# A nanobody against bacteriochlorophyll 4-vinyl reductase

We start with a nanobody whose binding loops rest on a largely hydrophobic, mostly helical surface of bacterial bacteriochlorophyll 4-vinyl reductase.

Starting nanobody: QLQLVESGGGLVQAGGSMRLSCAASGSILFGYMGWHRQAPGKQRELVAAIEFLKITYDDSVKGRFTISRDNTKNTVYLQMNSLKVEDTAVYYCARDLFFGPPQLYWGQGTQVTVSS

Target: MPATHHAVGGARIGPNSLIQTVGALEEQHGTQEAYRLLERIGHGALATQLPTTMVDEQEFIALMGGLRAELGLEGAAQVLARAGERTADYLLAHRIPAPARFILPRLPRRLALRIFLKAIAGHAWTFAGSGRFSFTVERHGATLRLADCPEARGINASEPVCSFYAACFQALLRPLIDPKLTVRERACAAQGAEVCSFEVLVGK

This is the structural model for those sequences.
Amino acid sequence: MPATHHAVGGARIGPNSLIQTVGALEEQHGTQEAYRLLERIGHGALATQLPTTMVDEQEFIALMGGLRAELGLEGAAQVLARAGERTADYLLAHRIPAPARFILPRLPRRLALRIFLKAIAGHAWTFAGSGRFSFTVERHGATLRLADCPEARGINASEPVCSFYAACFQALLRPLIDPKLTVRERACAAQGAEVCSFEVLVGK
Amino acid sequence: QLQLVESGGGLVQAGGSMRLSCAASGSILFGYMGWHRQAPGKQRELVAAIEFLKITYDDSVKGRFTISRDNTKNTVYLQMNSLKVEDTAVYYCARDLFFGPPQLYWGQGTQVTVSS
Repeated sequence: MPATHHAVGGARIGPNSLIQTVGALEEQHGTQEAYRLLERIGHGALATQLPTTMVDEQEFIALMGGLRAELGLEGAAQVLARAGERTADYLLAHRIPAPARFILPRLPRRLALRIFLKAIAGHAWTFAGSGRFSFTVERHGATLRLADCPEARGINASEPVCSFYAACFQALLRPLIDPKLTVRERACAAQGAEVCSFEVLVGK
Repeated sequence: QLQLVESGGGLVQAGGSMRLSCAASGSILFGYMGWHRQAPGKQRELVAAIEFLKITYDDSVKGRFTISRDNTKNTVYLQMNSLKVEDTAVYYCARDLFFGPPQLYWGQGTQVTVSS
């Protein structure tokens, strides 16, 4: 009986989405102002108790929306990019096996990308929730795609908005593949694109 | 969403062999995939696990059970040889959540019954 896919509410994602966003907010605005901001946007509980289990993706979506309302798109992007970096640091320290961290940087870059991106695609629901992750490895990097991306959901903007995911992918891939690697969102659902697309380029 | 589909259980005589399979929805390369079992009235215990390059066996099954995986099919197998009545249990497949908290996600289990 597949009872474990009977979701009540929305899809579930890892708690680091919330934990690291609060941490980034504290880093950039100071602890007291971060907690006051969290209270103003209806997330004051995060100031006193951070989640330890999987959370509803709607909590992350609502938190990002509140940050955008309070800080504007650019201010929220700065917090969310740092949250993405902090999330990647956590994953590198606690979720990526030490042998993989040793082996991947020593492989040809396209092979390492294929191996790693295939592996994380199998866990994509834990960071994308109801969104869908795919990738294509190319001569000089890769294209990453998030359909129905939580960070772009329900907003319209003239520029790409998925700072959390772009920064997380970049910070995660650099130590594993190429320290000069860059990740930039080139097409975003908030701009009207069908999916959010992230260009990964390896260095020379 | 994450799905684990176990198969291969059933009734077998002592000394016999049986192979369990667990198909996962998505890559199993880096994460934990393991077999646990629960006998009536006892707590669930680890039988065998793979985590990336590391394989672990409970002492009670070493030399008799072999865990293996097929990364192209995202499937983990448990080959059980020289079965004993004491191996009778519900066998559960488990895996970790890569971006989630450090906890295991469980399948529904498959019954293995070893008769004398």

Every structure and outcome here comes from computation, with no affinity measured. Numbering is sequential along each chain, without an antibody scheme.

In the binder's CDR3, Phe98 and Phe99 gather around target Ile120 and His123, flanked by Leu97 and Pro101, which both meet target Met54. CDR1's Phe30 and CDR2's Phe52 cover a patch around target Pro97. Each trial mutates the running best and is compared with it; only improvements carry forward.

## CDR1 and the centre of CDR3

Trial 1 is Ser27→Glu, and the modelled interface holds about level, so serine stays. Both side chains touch target Ala119. Elsewhere, binder Arg95 loses its hydrogen bond to target His123, at no evident net cost.

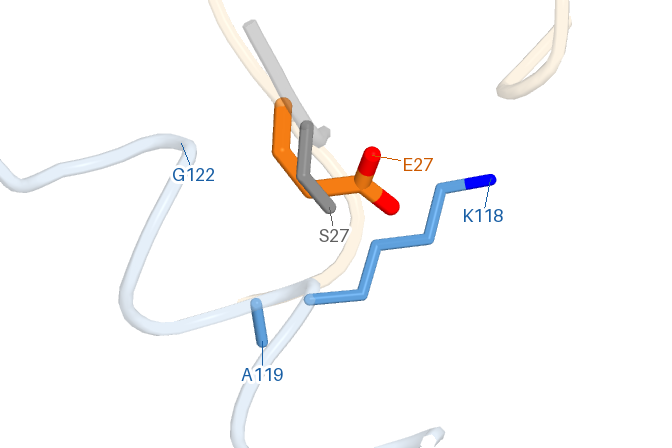
Ser27→Glu beside target Lys118, Ala119 and Gly122, with the old side chain gray, the new one orange and target residues blue. Each close-up shows one of several predicted models, with close polar atoms joined by dashes; the text follows the consensus of the predictions, so the two can differ.

With Phe99→Arg in trial 2, the modelled interface deteriorates. The ring lies against target Leu91, Ile120, His123, Thr126 and Phe127, while the arginine variant cannot be placed reliably. Burying a charge in this mostly nonpolar pocket is probably costly.

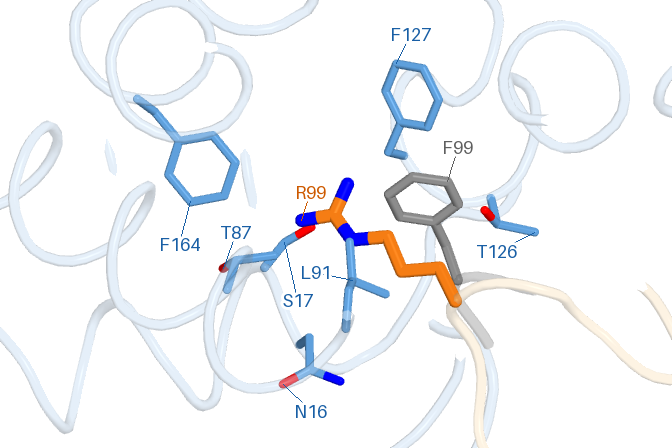
Phe99→Arg among target Leu91, Thr126 and Phe127.

Trial 3 pairs Ser27→Ile with Phe30→Ser, and the modelled interface deteriorates. No dependable pose emerges. Serine could hardly replace the ring's contacts with target Pro97, Ala100, Phe116 and Ala119, though either mutation may be responsible.

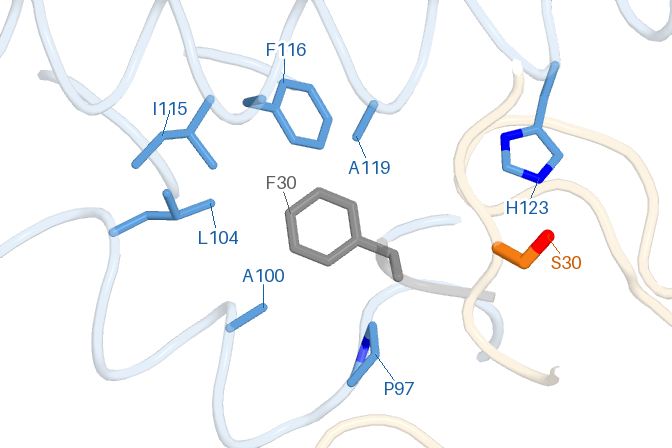
Phe30→Ser, laid onto the earlier design's pose, near target Pro97, Phe116 and Ala119.

Ser27→Arg and Tyr105→Pro come together in trial 4, where the modelled interface deteriorates. The variant's placement is uncertain. Binder Tyr105 has no stable target contact to lose, so proline may instead distort CDR3. Arginine near target Lys118 could also be unfavorable.

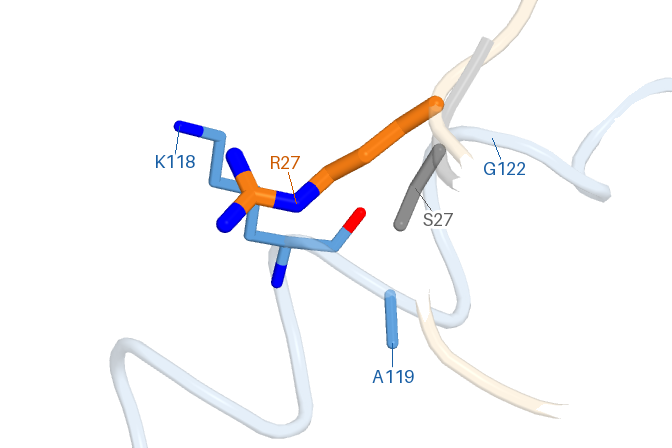
Ser27→Arg, overlaid on the earlier design's pose, beside target Lys118 and Ala119.

In trial 5, Phe98→Asp makes the modelled interface deteriorate. Phenylalanine nestles against target Arg95, Ile96, Ile120 and His123; aspartate yields no clear pose. Despite the nearby arginine, a small charged group seems a poor substitute for hydrophobic bulk.

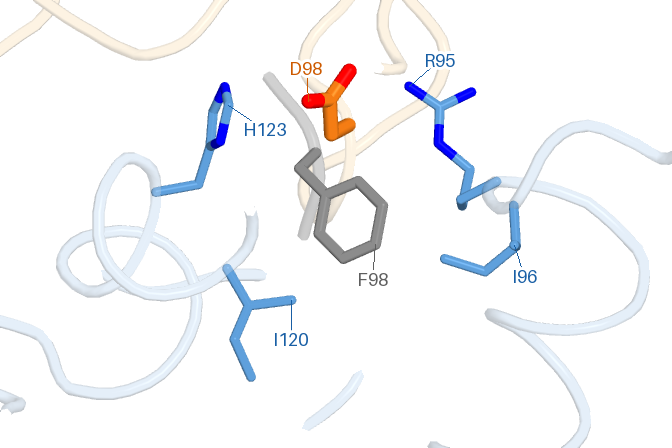
Phe98→Asp with target Arg95, Ile96, Ile120 and His123.

## The flanks of CDR3 and the neighbouring loops

Trial 6, Gly100→Leu, leaves the modelled interface essentially unchanged, and glycine stays. Leucine turns glancing encounters with target Gly14, Met54 and Thr126 into packing, and its backbone hydrogen-bonds to target Arg95. Losses elsewhere may offset this, as binder Phe98 leaves target Ile120 and binder Leu97 leaves target Met54.

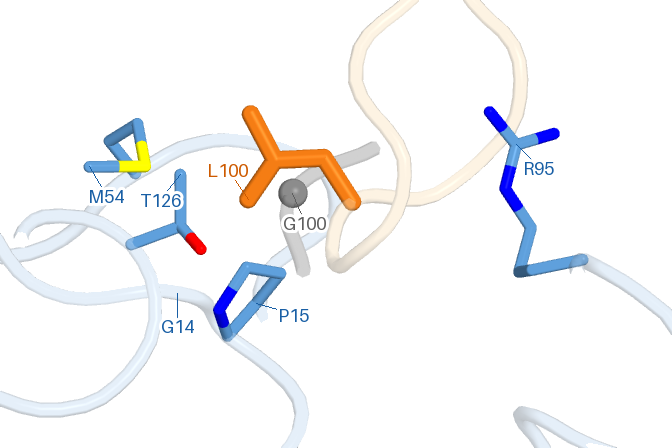
Gly100→Leu near target Gly14, Met54, Arg95 and Thr126.

Phe52→Tyr is trial 7, and the modelled interface deteriorates. Phenylalanine covers target Pro97, Pro99, Ala100 and Ile103, whose side chains offer a hydroxyl no partner. That mismatch is a plausible cause, though there is no trustworthy tyrosine pose to check.

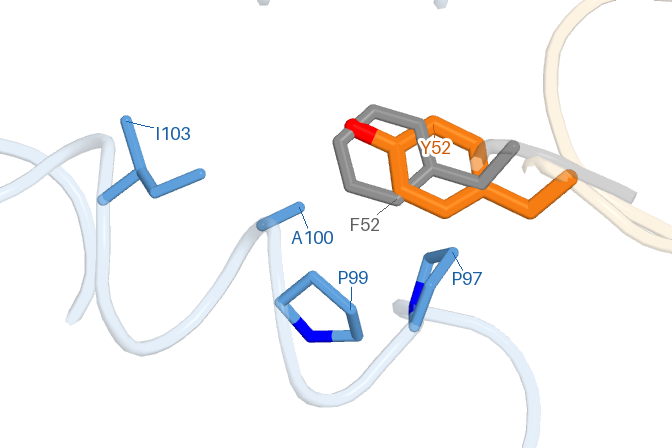
Phe52→Tyr against target Pro97, Pro99, Ala100 and Ile103.

Trial 8 brings Pro101→Ala. The modelled interface improves, and this becomes the running best. Alanine keeps proline's contacts with target Pro15, Thr53 and Met54 and adds a backbone hydrogen bond to target Arg95. Removing proline's ring may free the backbone to make that bond.

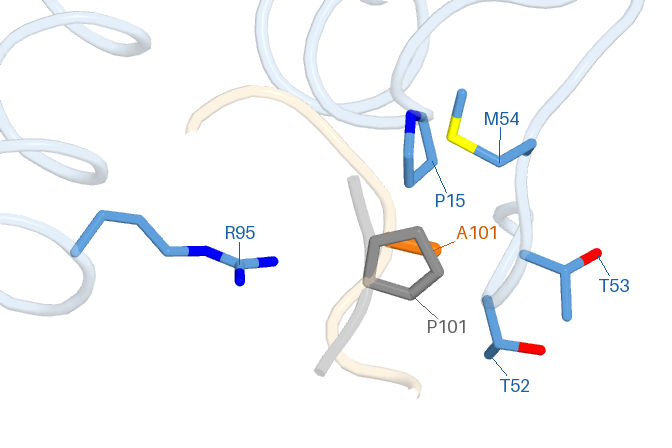
Pro101→Ala beside target Pro15, Thr53, Met54 and Arg95.

After Leu97→Thr in trial 9, the modelled interface deteriorates. Leucine leans on target Trp125 and Thr126 while its backbone bonds to target Arg95. The variant's pose is unresolved, but shorter, more polar threonine probably covers this surface less well.

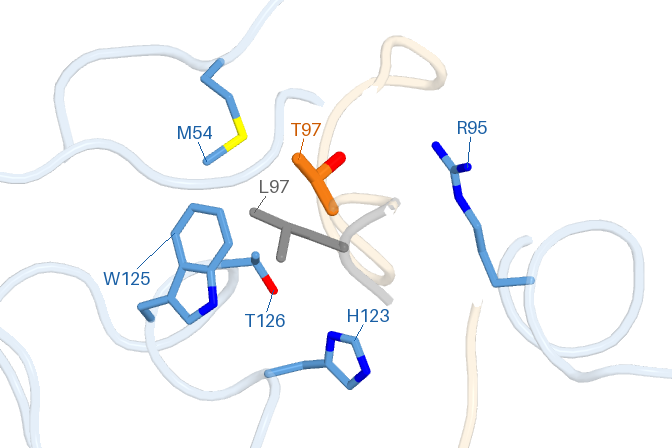
Leu97→Thr near target Arg95, Trp125 and Thr126.

Trial 10 makes Gly26→Asn in CDR1, and the modelled interface deteriorates. Glycine only grazes target Gly122, and asparagine has no reliable placement, so contacts explain little. The loop may need glycine's small size or flexibility.

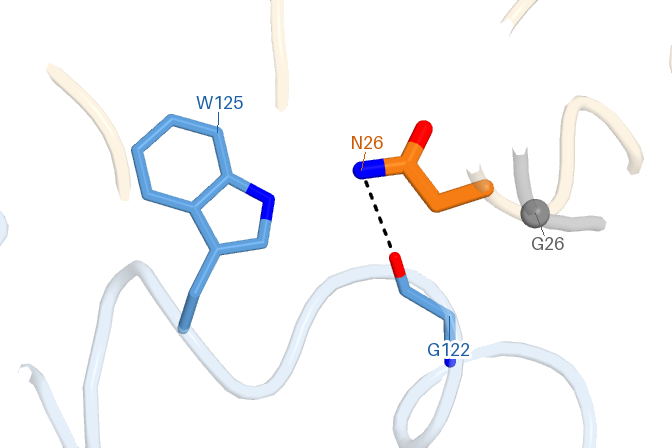
Gly26→Asn beside target Gly122 and Trp125.

## CDR3 from target Ile120 to target Met54

Trial 11 combines Phe99→Ile and Tyr105→Phe. The modelled interface is about as good as before, and neither is kept. Isoleucine retains contact with target Leu91, Ile120 and Phe127, while binder Phe105 makes no lasting contact. The pocket apparently accepts a nonaromatic hydrophobic residue, at least in this pairing.

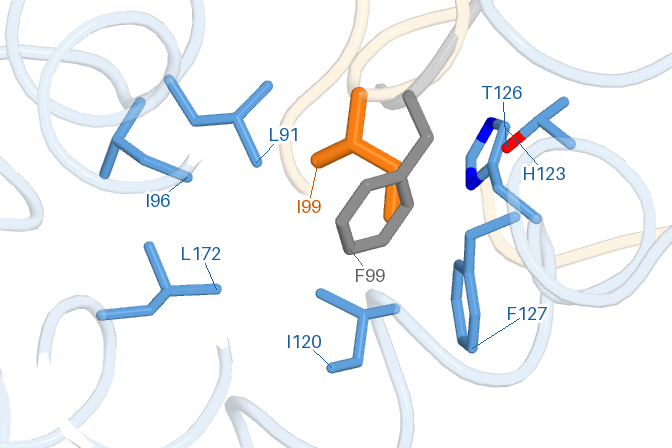
Phe99→Ile among target Leu91, Ile120, His123 and Phe127.

With Phe98→Tyr, trial 12, the modelled interface deteriorates sharply. Phenylalanine sits among target Leu91, Arg95, Ile96, Ile120 and His123, and the variant finds no convincing pose. Only a hydroxyl is added, which suggests that it clashes or is buried without a partner.

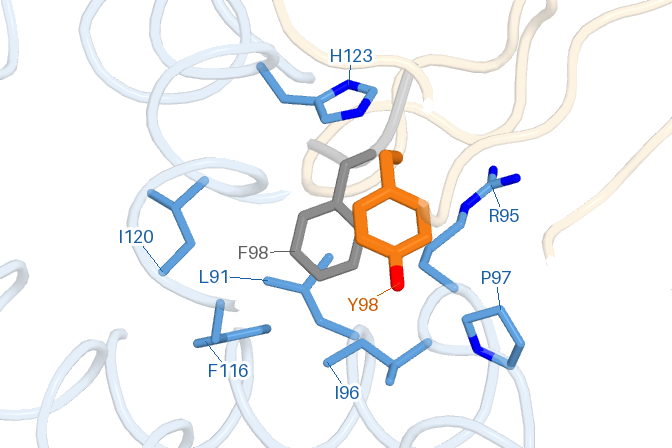
Phe98→Tyr among target Leu91, Ile96, Ile120 and His123.

Trial 13 joins Phe98→Trp to Ala101→Asp, and the modelled interface improves; both enter the running best. Tryptophan keeps target Ile96 and Ile120 and now reaches target Pro97, Phe116 and Ala119. Aspartate retains the backbone bond to target Arg95 and adds a hydrogen bond to the backbone of target Met54. Broader packing and the new bond could each help, but we cannot divide the credit. Meanwhile, binder Phe30 loses touch with target Phe116 and Ala119.

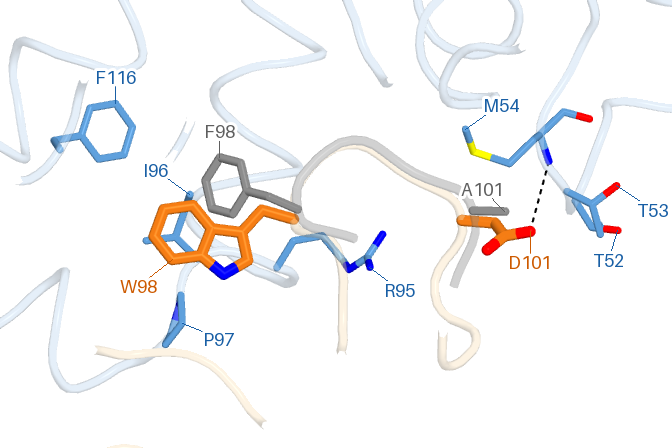
Phe98→Trp and Ala101→Asp with target Met54, Arg95, Ile96 and Phe116.

Under Asp101→Ile in trial 14, the modelled interface stays roughly even, so aspartate remains. The pose shifts, and the bond to the backbone of target Met54 goes. Isoleucine still touches target Pro15 and Thr53 and keeps the backbone bond to target Arg95, so a charge here appears dispensable.

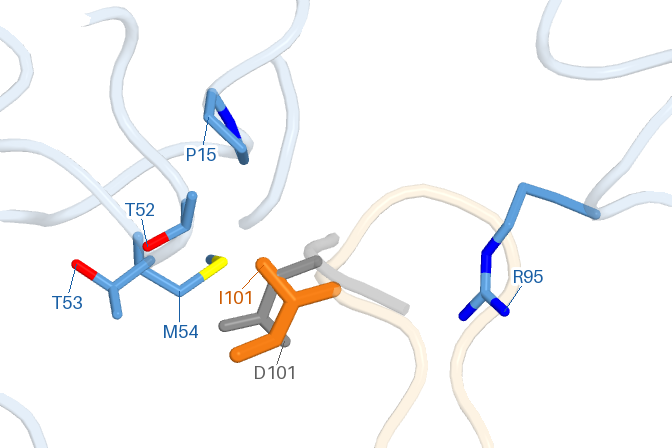
Asp101→Ile near target Pro15, Thr53, Met54 and Arg95.

## The surfaces around target Phe116 and Phe127

Trial 15 is Phe30→Leu. The modelled interface improves greatly, giving a new running best. Phenylalanine has been sharing target Pro97, Pro99 and Ile103 with binder Phe52; leucine instead settles on target Ile115, Phe116 and Ala119. In CDR2, Glu51 gains target Pro97 and Phe52 regains target Ala100. The smaller side chain plausibly fits better beside binder Trp98 and leaves CDR2 more room.

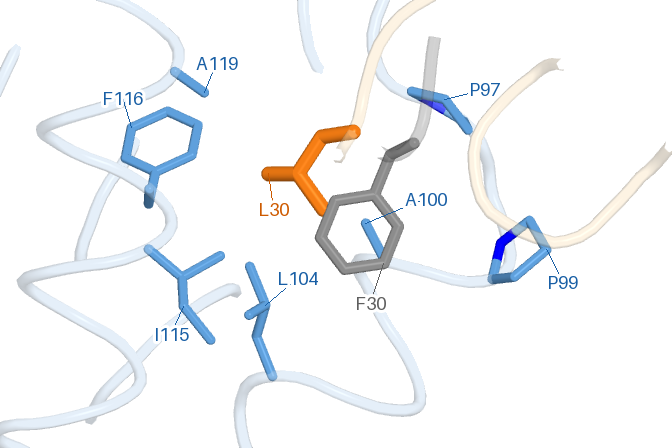
Phe30→Leu with target Pro97, Ile115, Phe116 and Ala119.

When trial 16 applies Leu30→Phe and Gly100→Trp, the modelled interface deteriorates severely. The variant has no secure pose. Undoing the previous mutation could explain the drop by itself, so we cannot tell whether tryptophan also disturbs glycine's backbone bond to target Arg95.

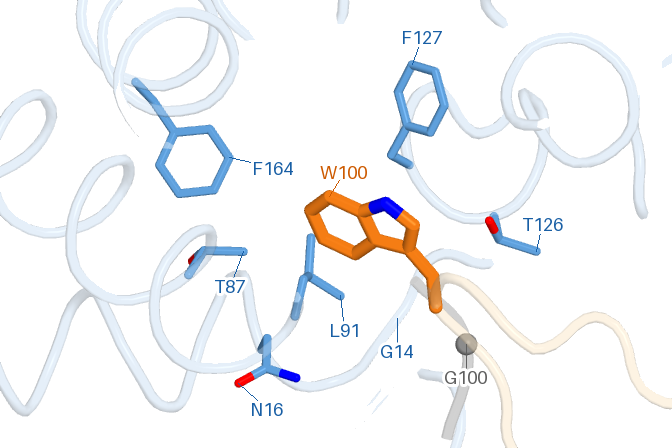
Gly100→Trp near target Gly14, Leu91, Thr126 and Phe127.

Trial 17 couples Phe99→Leu with Asp101→Glu, and the modelled interface deteriorates markedly. Leucine may underfill the pocket of target Leu91, Ile120, Phe127 and Leu172, or longer glutamate may fit poorly beside target Met54. Both positions have tolerated isoleucine, however, and without a credible pose the cause stays open.

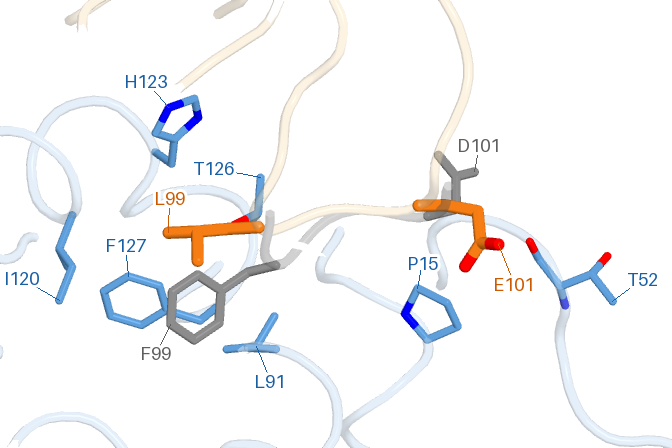
Phe99→Leu and Asp101→Glu with target Pro15, Leu91, Ile120 and Phe127.

## The interface as a whole

The overall best is the design from trial 15, differing from the start by Phe30→Leu, Phe98→Trp and Pro101→Asp, the last by way of alanine. Its interface is confidently predicted and greatly improved over the starting model.

Final nanobody: QLQLVESGGGLVQAGGSMRLSCAASGSILLGYMGWHRQAPGKQRELVAAIEFLKITYDDSVKGRFTISRDNTKNTVYLQMNSLKVEDTAVYYCARDLWFGDPQLYWGQGTQVTVSS

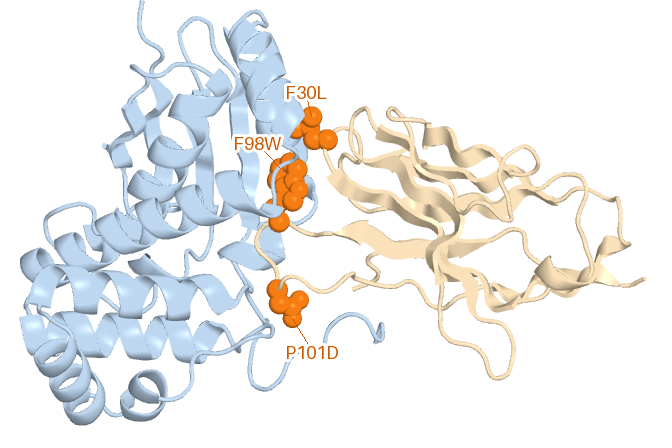
The whole final complex, with the target pale blue, the binder pale orange and side chains that differ from the start as orange spheres.

So what does this target want? The predictions favor a hydrophobic CDR3 core: Leu97 against target Trp125, Trp98 spanning target Ile96 and Phe116, and Phe99, or possibly isoleucine, between target Leu91 and Phe127. Beside that core they favor Leu30, at least alongside Trp98, and an unhydroxylated Phe52 on the patch around target Pro97.

The polar anchor is target Arg95, which forms a salt bridge with binder Asp96 and hydrogen bonds with the CDR3 backbone. Binder position 101 takes part in that backbone bonding with alanine, aspartate or isoleucine.

In the binder, the predictions favor keeping Gly26 and avoiding threonine at 97, charges at 98 and 99, and tyrosine's hydroxyl at 52 and 98.